# An antibody Fv against a Rhodoferax acyl carrier protein

The target was an acyl carrier protein from Rhodoferax sp., one of a family of small helical proteins that carry acyl chains during biosynthesis. The site lay where a helix near the N-terminus runs beside the end of a later helix and the loop that follows it.

Target sequence: MSTDRETLATAVMTLLRAIAPELEPDTLDFARPLRSQVDLDSMDWLNFLVSVSERFGVAIPEADYARLVTFNDVLDYLLPSAVGNSG

Starting antibody: VH: EVQLVESGGGLIQPGGSLRLSCAASGLTISKNIMHWVRQAPGKGLEWVSVLKLGGKTYYADSVKGRFTISRNNSKNTLYLQMNSLRAEDTAIYYCARHLLLAFISWGQGTLVTVSS VL: DIQMTQSPSSVSASVGDRVTITCRASQGISNDLAWYQQKPGKAPQLLIYAASSLQSGVPPRFSGSGSGTDFTLTITSLQPEDFASYYCQQVGMNYPWTFGGGTKVEIK

Co-folded model of the target and the binder:
Amino acid sequence: MSTDRETLATAVMTLLRAIAPELEPDTLDFARPLRSQVDLDSMDWLNFLVSVSERFGVAIPEADYARLVTFNDVLDYLLPSAVGNSG
Amino acid sequence: EVQLVESGGGLIQPGGSLRLSCAASGLTISKNIMHWVRQAPGKGLEWVSVLKLGGKTYYADSVKGRFTISRNNSKNTLYLQMNSLRAEDTAIYYCARHLLLAFISWGQGTLVTVSS
Amino acid sequence: DIQMTQSPSSVSASVGDRVTITCRASQGISNDLAWYQQKPGKAPQLLIYAASSLQSGVPPRFSGSGSGTDFTLTITSLQPEDFASYYCQQVGMNYPWTFGGGTKVEIK
């Protein structure tokens, strides 16, 4: 994970923990569905995505919510060039 | 290319009103968090106001109750309505685009001079 | 409100010099700090975001470091185009998003 991605991940984790304060950050698998790892109902999920959008100034239309499943999906949405590269 | 162009500055007497405009191209105002930042002549930068994506607004204490940030989506333009102007409001006013916790795009600024 | 104490207020330097500018936040702000360069008569331009991440197109002679309350901008080999004013800004969870007082880098 790049430095920019790590910094962004920390900031996004802060927003997630505001919704789910029981979450242990080190236990979260960034590649697995968030709602399988954290007990979030549909309203909690919506509130999380709204908080991400308002913190970082990135519009997230409701049409995109279904595609944001993992923690990595959220990071990739925020980073315009965040396609993983081997190199 | 993102461009932000401020206008509406000028010379005004204390107690007067002005409305600043920030016309945007290369971005959609309603899909971005937009700010106003000012700089008094020979001084540093001072944050003034923000318009959030959901429409919430926040203001510096020095301007709260006198200034109003707003936008017109069909004109793709951000505004700052400034009422009850004081000499201390004399500054260059910039609009700025907030992305990923930084002001990534700035306009050129418009000068407001409040003087008797 | 979070106060940002930036120092020095000015520095006289020569081309090729190393310049160091510091900002101290009145409370912890994690990495929520940006640095801007402003040339005379121009708008500020983003140099560094998230305390240490270089904005696209910024020369690698600029670097940012620090976290929490103490932050540093370093120019490792000053160039003629670097004579400008520099500002830090905290971008924490709450408004206002306050700036440091600025540092003017002048030719010696």

Numbering runs sequentially along each chain, not by an antibody scheme. Every structure here was modelled, and every outcome is a prediction drawn from the modelled interface, not a measurement. Each mutant was made from the best design so far, the working design, and compared with it.

## Around target R55 and F56

We began with heavy L101N and light S53T. The leucine, in CDR-H3, had rested against target R55 and F56, and the serine, in CDR-L2, had hydrogen-bonded to target D4. Predicted affinity fell sharply. The mutant could not be placed reliably on the target. A polar amide may be a poor partner for a phenyl ring, but either swap could have been responsible.

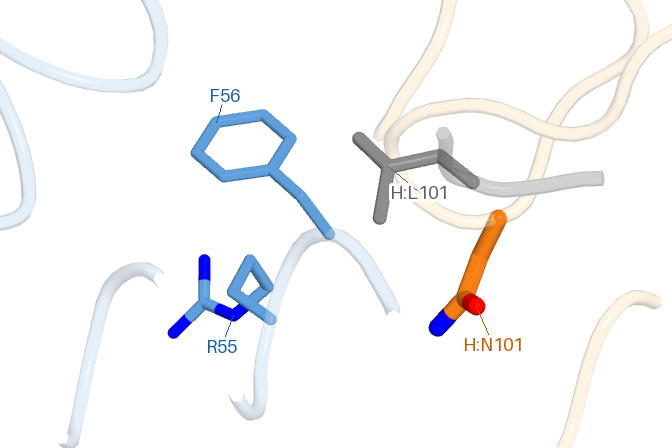
Heavy L101N beside target R55 and F56, with the old side chain gray, the new one orange and the target's residues blue. These views use one predicted model apiece and draw its polar contacts as dashes; the text counts only contacts that most of the models share.

Next came heavy L100F with light D32E. Heavy L100 had gripped target F56 through both side-chain packing and a backbone hydrogen bond, while light D32, in CDR-L1, formed a salt bridge with target R55. The calculation strongly disfavored the pair, and gave no trustworthy pose. Both swaps kept the chemistry but enlarged the side chain, so a tight fit is one possible explanation.

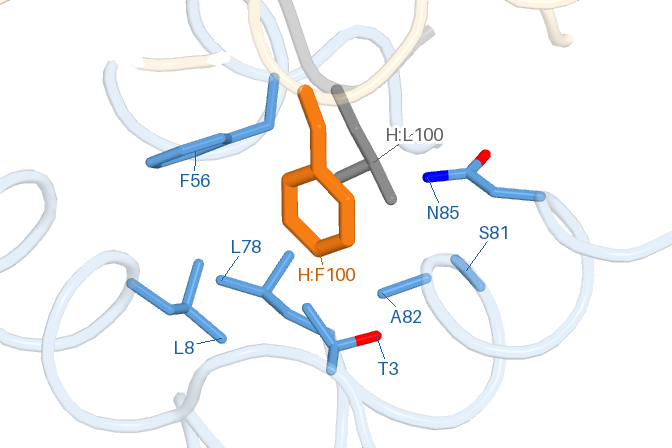
Heavy L100F with target residues including L8, F56 and L78.

## The target's loop and N-terminal helix

Heavy L53F was combined with light Y49W. The CDR-H2 leucine had lain against target S53 and E54, its backbone hydrogen-bonded to E54, and the framework tyrosine had hydrogen-bonded to target D4. Computed binding went up, and this became the working design.

The phenylalanine spread over target S53, G57, V58 and A59, and the tryptophan covered target D4, T7 and L8. The hydrogen bonds at both positions disappeared, as did those from heavy K52 and G54 to target E54. Broader packing apparently outweighed those losses, though we could not divide the credit between the rings.

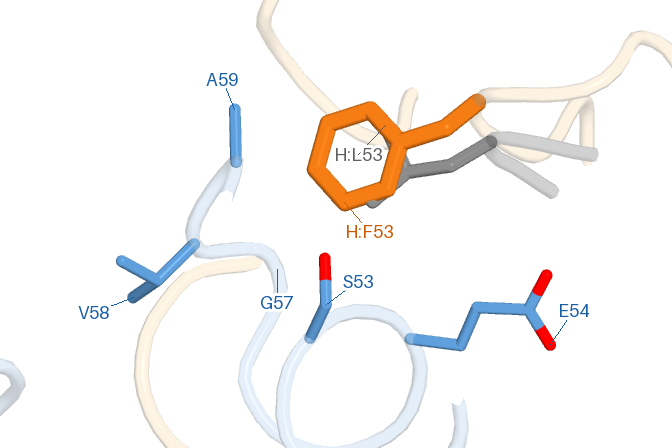
Heavy L53F against target S53, E54, G57, V58 and A59.

## The CDR-H3 tip and its neighbors

Heavy L101S, made alone, replaced the leucine that sat on target R55 and F56. It was predicted to be harmful. The serine hydrogen-bonded to the backbone and side chain of R55, and light S30 and N31 picked up contacts along the target's N-terminal helix. But the packing on F56 was gone, as was the bond from light G92 to R55. The new polar contacts probably could not repay the loss of nonpolar cover.

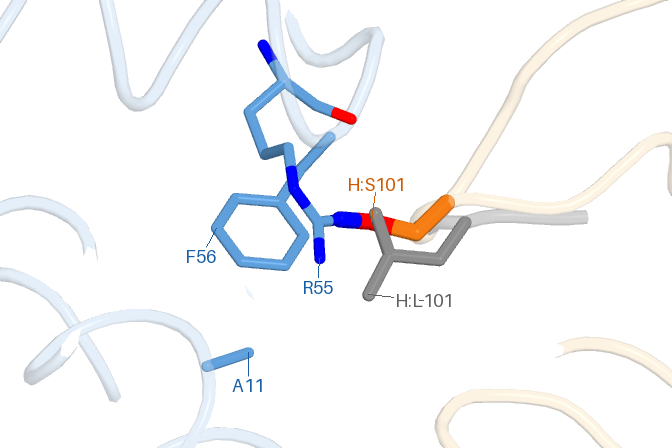
Heavy L101S near target A11, R55 and F56.

Heavy L101I changed the same leucine, this time alongside light A50V, where the CDR-L2 alanine had only grazed target T7. Predicted affinity dropped. The isoleucine still met target R55 and F56, and the valine now leaned on T7, so the contacts did not explain the decline. Branching close to the backbone may have been awkward at either position.

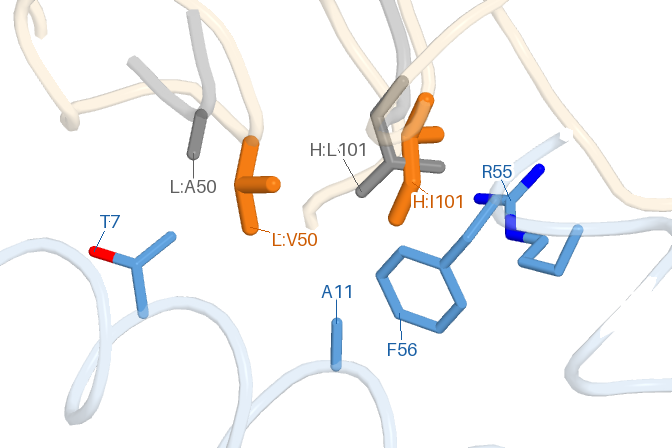
Heavy L101I and light A50V with target T7, A11, R55 and F56.

## CDR-H2 and the end of the target helix

Heavy F53R put an arginine in place of the ring that lay across target S53, G57, V58 and A59. Computed binding went down steeply, and no dependable pose emerged. That patch offers backbone and small uncharged side chains, so a flexible cation would likely pay to shed its water and get little back.

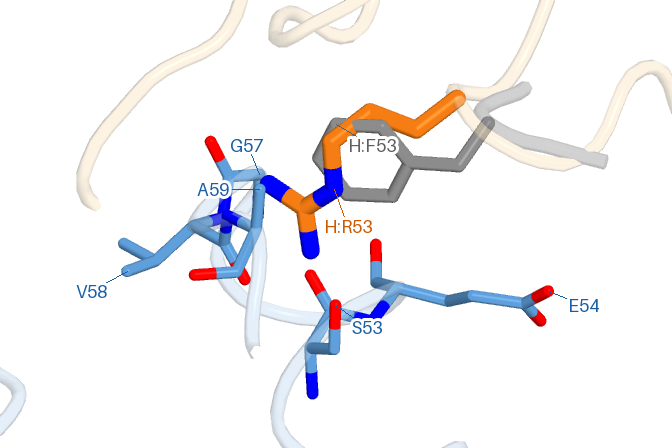
Heavy F53R laid onto the working design's pose, beside target S53, E54, G57, V58 and A59.

Heavy K56E reversed the charge on a CDR-H2 residue that just brushed target E54. The swap was predicted to be harmless but no real help, and we kept the lysine. The glutamate made no lasting contact with the target. This position was presumably too exposed for its charge to matter much.

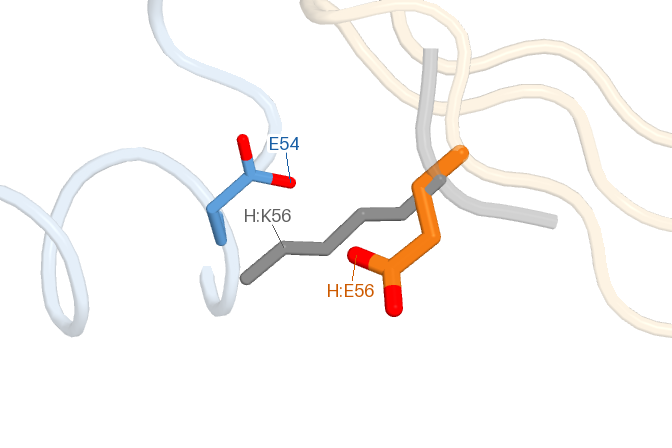
Heavy K56E and target E54.

## CDR-H3 and the light chain

Heavy L100F returned, now with light G92Q. In the working design, the leucine touched target F56, S81 and A82, and the backbone of the CDR-L3 glycine hydrogen-bonded to target R55. The calculation disfavored this mutant.

The phenylalanine kept the backbone bond to F56 and reached further, to target L8, V58 and L78. However, the glutamine scarcely met R55, and heavy L99 lost touch with target S81. Losing the bond to R55 may have been the cost, or the ring may have crowded its neighbors.

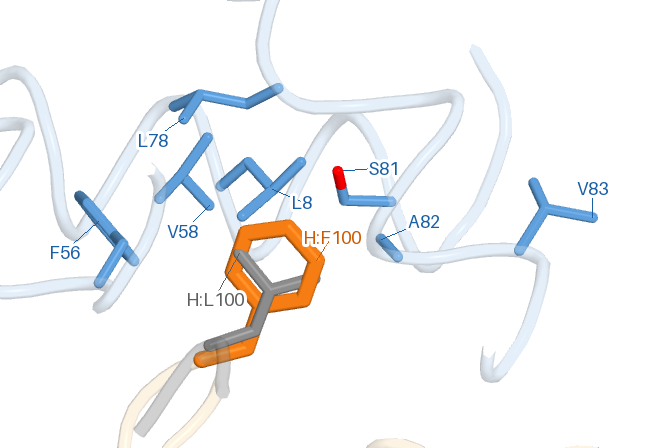
Heavy L100F among target L8, F56, V58, L78, S81 and A82.

Heavy H98G removed a CDR-H3 side chain that hydrogen-bonded to the backbone of target R55, while light W49Y restored tyrosine where tryptophan had covered target D4, T7 and L8. Predicted affinity fell a long way, with no reliable placement of the antibody. The starting design had docked with that tyrosine, so suspicion fell more on the glycine, which gives up the bond and may loosen the loop. It was not tested alone.

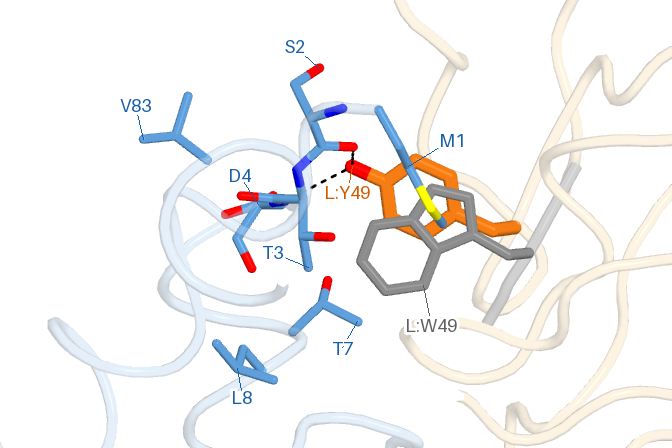
Light W49Y near target T3, D4, T7 and L8.

## Along target G57 and V58

The next mutant carried heavy I33L and heavy L99F. The CDR-H1 isoleucine had packed against target E54 and G57, and the CDR-H3 leucine against target S81. Together they were predicted to be helpful, and both entered the working design.

The pose shifted. Heavy L33 kept the same partners, heavy F99 settled on target V58, and heavy L100 let go of target A82. An aromatic ring against valine is a plausible hydrophobic gain, but the reshaped residue at heavy 33 could also have improved the seating.

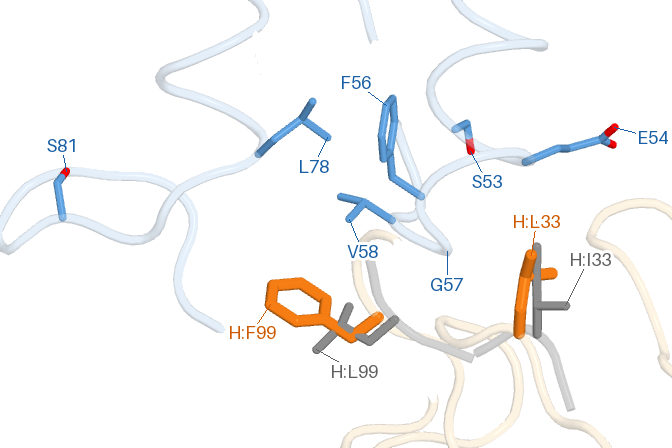
Heavy L99F and I33L with target residues including E54, G57, V58 and S81.

## The light chain at target T7

Light S53V replaced a serine that, by this stage, hydrogen-bonded to target T7. Predicted affinity rose, and the valine was carried forward. It nestled against target T3 and T7, and heavy L100 gained contact with target L8. Threonine offers a methyl group as well as a hydroxyl, and packing against it was probably worth more than an exposed hydrogen bond that water could equally supply.

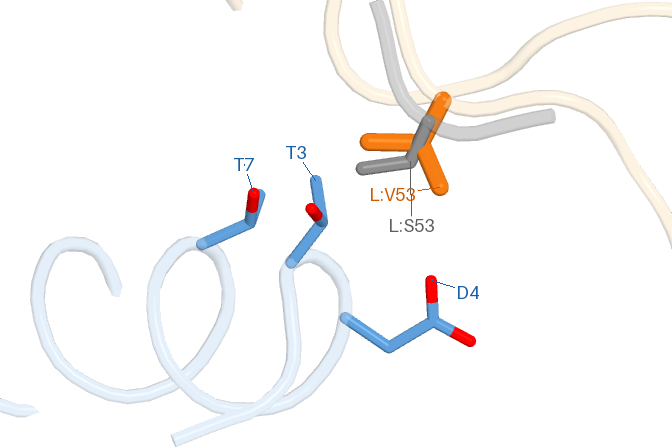
Light S53V beside target T3, D4 and T7.

Light A50Y came with light V91S. The alanine had only skimmed target T7, and the CDR-L3 valine bonded to target R55 through its backbone. Computed binding went down markedly.

The serine kept that bond and the tyrosine reached target A11, but the pose moved. Heavy K31 gained a backbone bond to target A59, while heavy K52 lost its bond to target E54, heavy F53 left E54, and light W49 left target D4. The bulky tyrosine may have levered the antibody out of position, although the loss of valine's packing could have contributed.

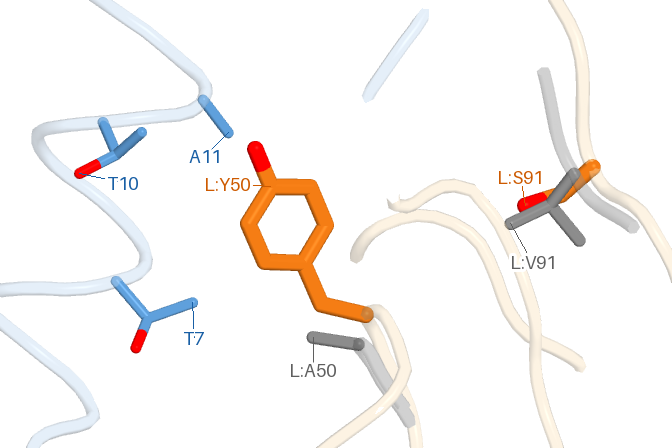
Light A50Y and V91S with target T7, T10 and A11.

## The stretch from target S53 to A59

Heavy F53Y added just a hydroxyl to the ring covering target S53, E54, G57, V58 and A59. The calculation disfavored it. The tyrosine kept all that packing and added hydrogen bonds to the backbone of G57, V58 and A59, so on contacts alone we might have expected a gain. Perhaps burying the hydroxyl cost more than those bonds returned, which would fit the result for arginine here.

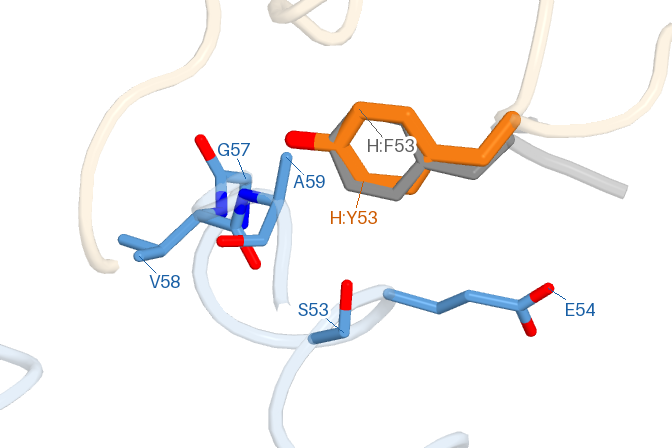
Heavy F53Y against target S53, E54, G57, V58 and A59.

Heavy H98I was then paired with heavy L100F. The histidine had bonded to the backbone of target R55, and the leucine had packed on target L8 and F56, with its backbone bond to F56. This was predicted to be very harmful, and the pose was left uncertain. Isoleucine cannot make the histidine's hydrogen bond, though the larger ring at heavy 100 may have shared the blame.

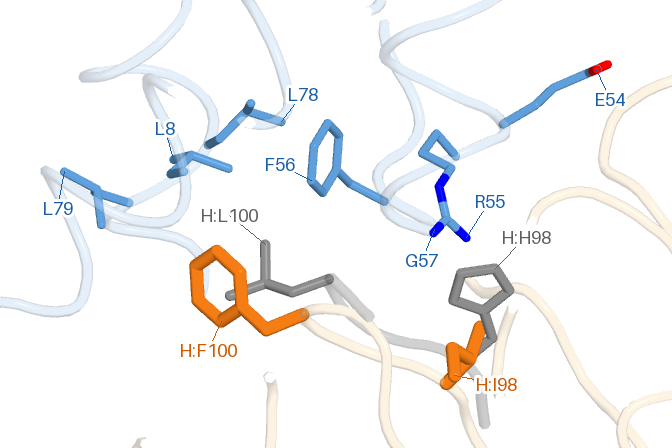
Heavy L100F and H98I with target residues including L8, R55, F56 and L78.

Heavy K52N and light A50P followed. The CDR-H2 lysine had lain along target E54 and hydrogen-bonded to its backbone, and the alanine sat at the fringe of target T7. Predicted affinity dropped substantially.

The asparagine still touched E54 but made no bond, and the proline pressed on T7. Elsewhere, heavy F53 lost target E54, heavy L100 lost target L8, and light W49 lost T7. Asparagine may have been too short, or proline may have distorted CDR-L2.

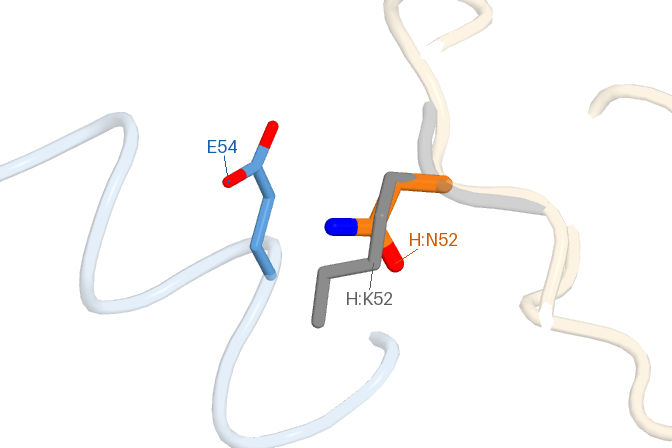
Heavy K52N beside target E54.

Heavy L33Y was made with heavy H98S, altering the leucine on target E54 and G57 and the histidine bonded to target R55. The pair was heavily disfavored by the calculation, and no convincing pose was found. Serine may not reach the R55 backbone, and tyrosine may be too large against G57. Every mutant lacking heavy H98 had lost its pose, though each carried a second swap.

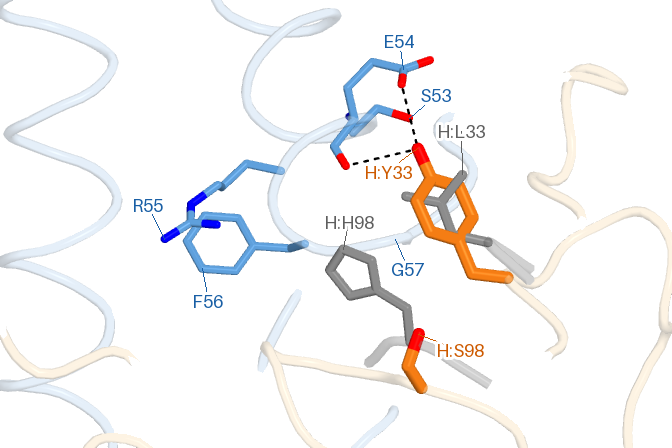
Heavy L33Y and H98S with target S53, E54, R55, F56 and G57.

## The interface as a whole

The best design carried heavy I33L, L53F and L99F, with light Y49W and S53V. Its predicted affinity was far above that of the start, and its interface was modelled with confidence.

Final antibody: VH: EVQLVESGGGLIQPGGSLRLSCAASGLTISKNLMHWVRQAPGKGLEWVSVLKFGGKTYYADSVKGRFTISRNNSKNTLYLQMNSLRAEDTAIYYCARHFLLAFISWGQGTLVTVSS VL: DIQMTQSPSSVSASVGDRVTITCRASQGISNDLAWYQQKPGKAPQLLIWAASVLQSGVPPRFSGSGSGTDFTLTITSLQPEDFASYYCQQVGMNYPWTFGGGTKVEIK

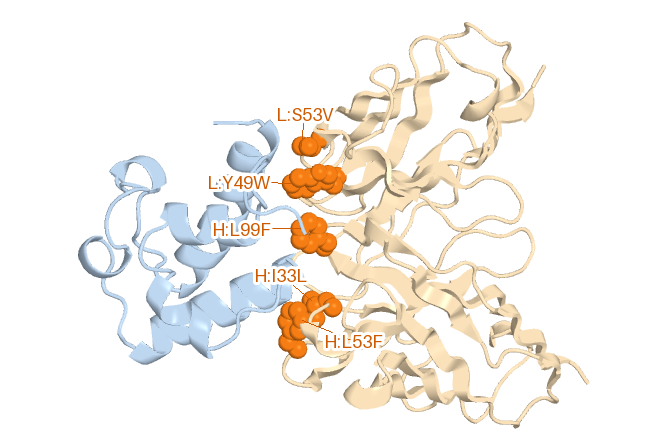
The whole final complex, with the target pale blue, the binder pale orange and the side chains that differ from the start as orange spheres.

So what did this target want? At the center, the predictions favored keeping target R55 held by an aspartate at light 32, the backbones of light V91 and G92, and a histidine at heavy 98. They favored leucines at heavy 100 and 101 over target F56, and a lysine at heavy 52 reaching the backbone of target E54. Apart from heavy 101, the evidence for these came from paired swaps.

Around that center, they favored nonpolar cover: phenylalanines at heavy 53 and 99 on the loop around target V58, leucine at heavy 33, and tryptophan at light 49 with valine at light 53 on the N-terminal helix. Charge at heavy 56 mattered little.

The predictions argued against charge or a hydroxyl at heavy 53 and a small polar residue at heavy 101. Less certainly, they argued against replacing heavy H98 or enlarging heavy L100 or light A50. On this surface, added hydrogen bonds were no guarantee of better predicted binding, while the favored mutants all added nonpolar packing and left the hold on R55 intact.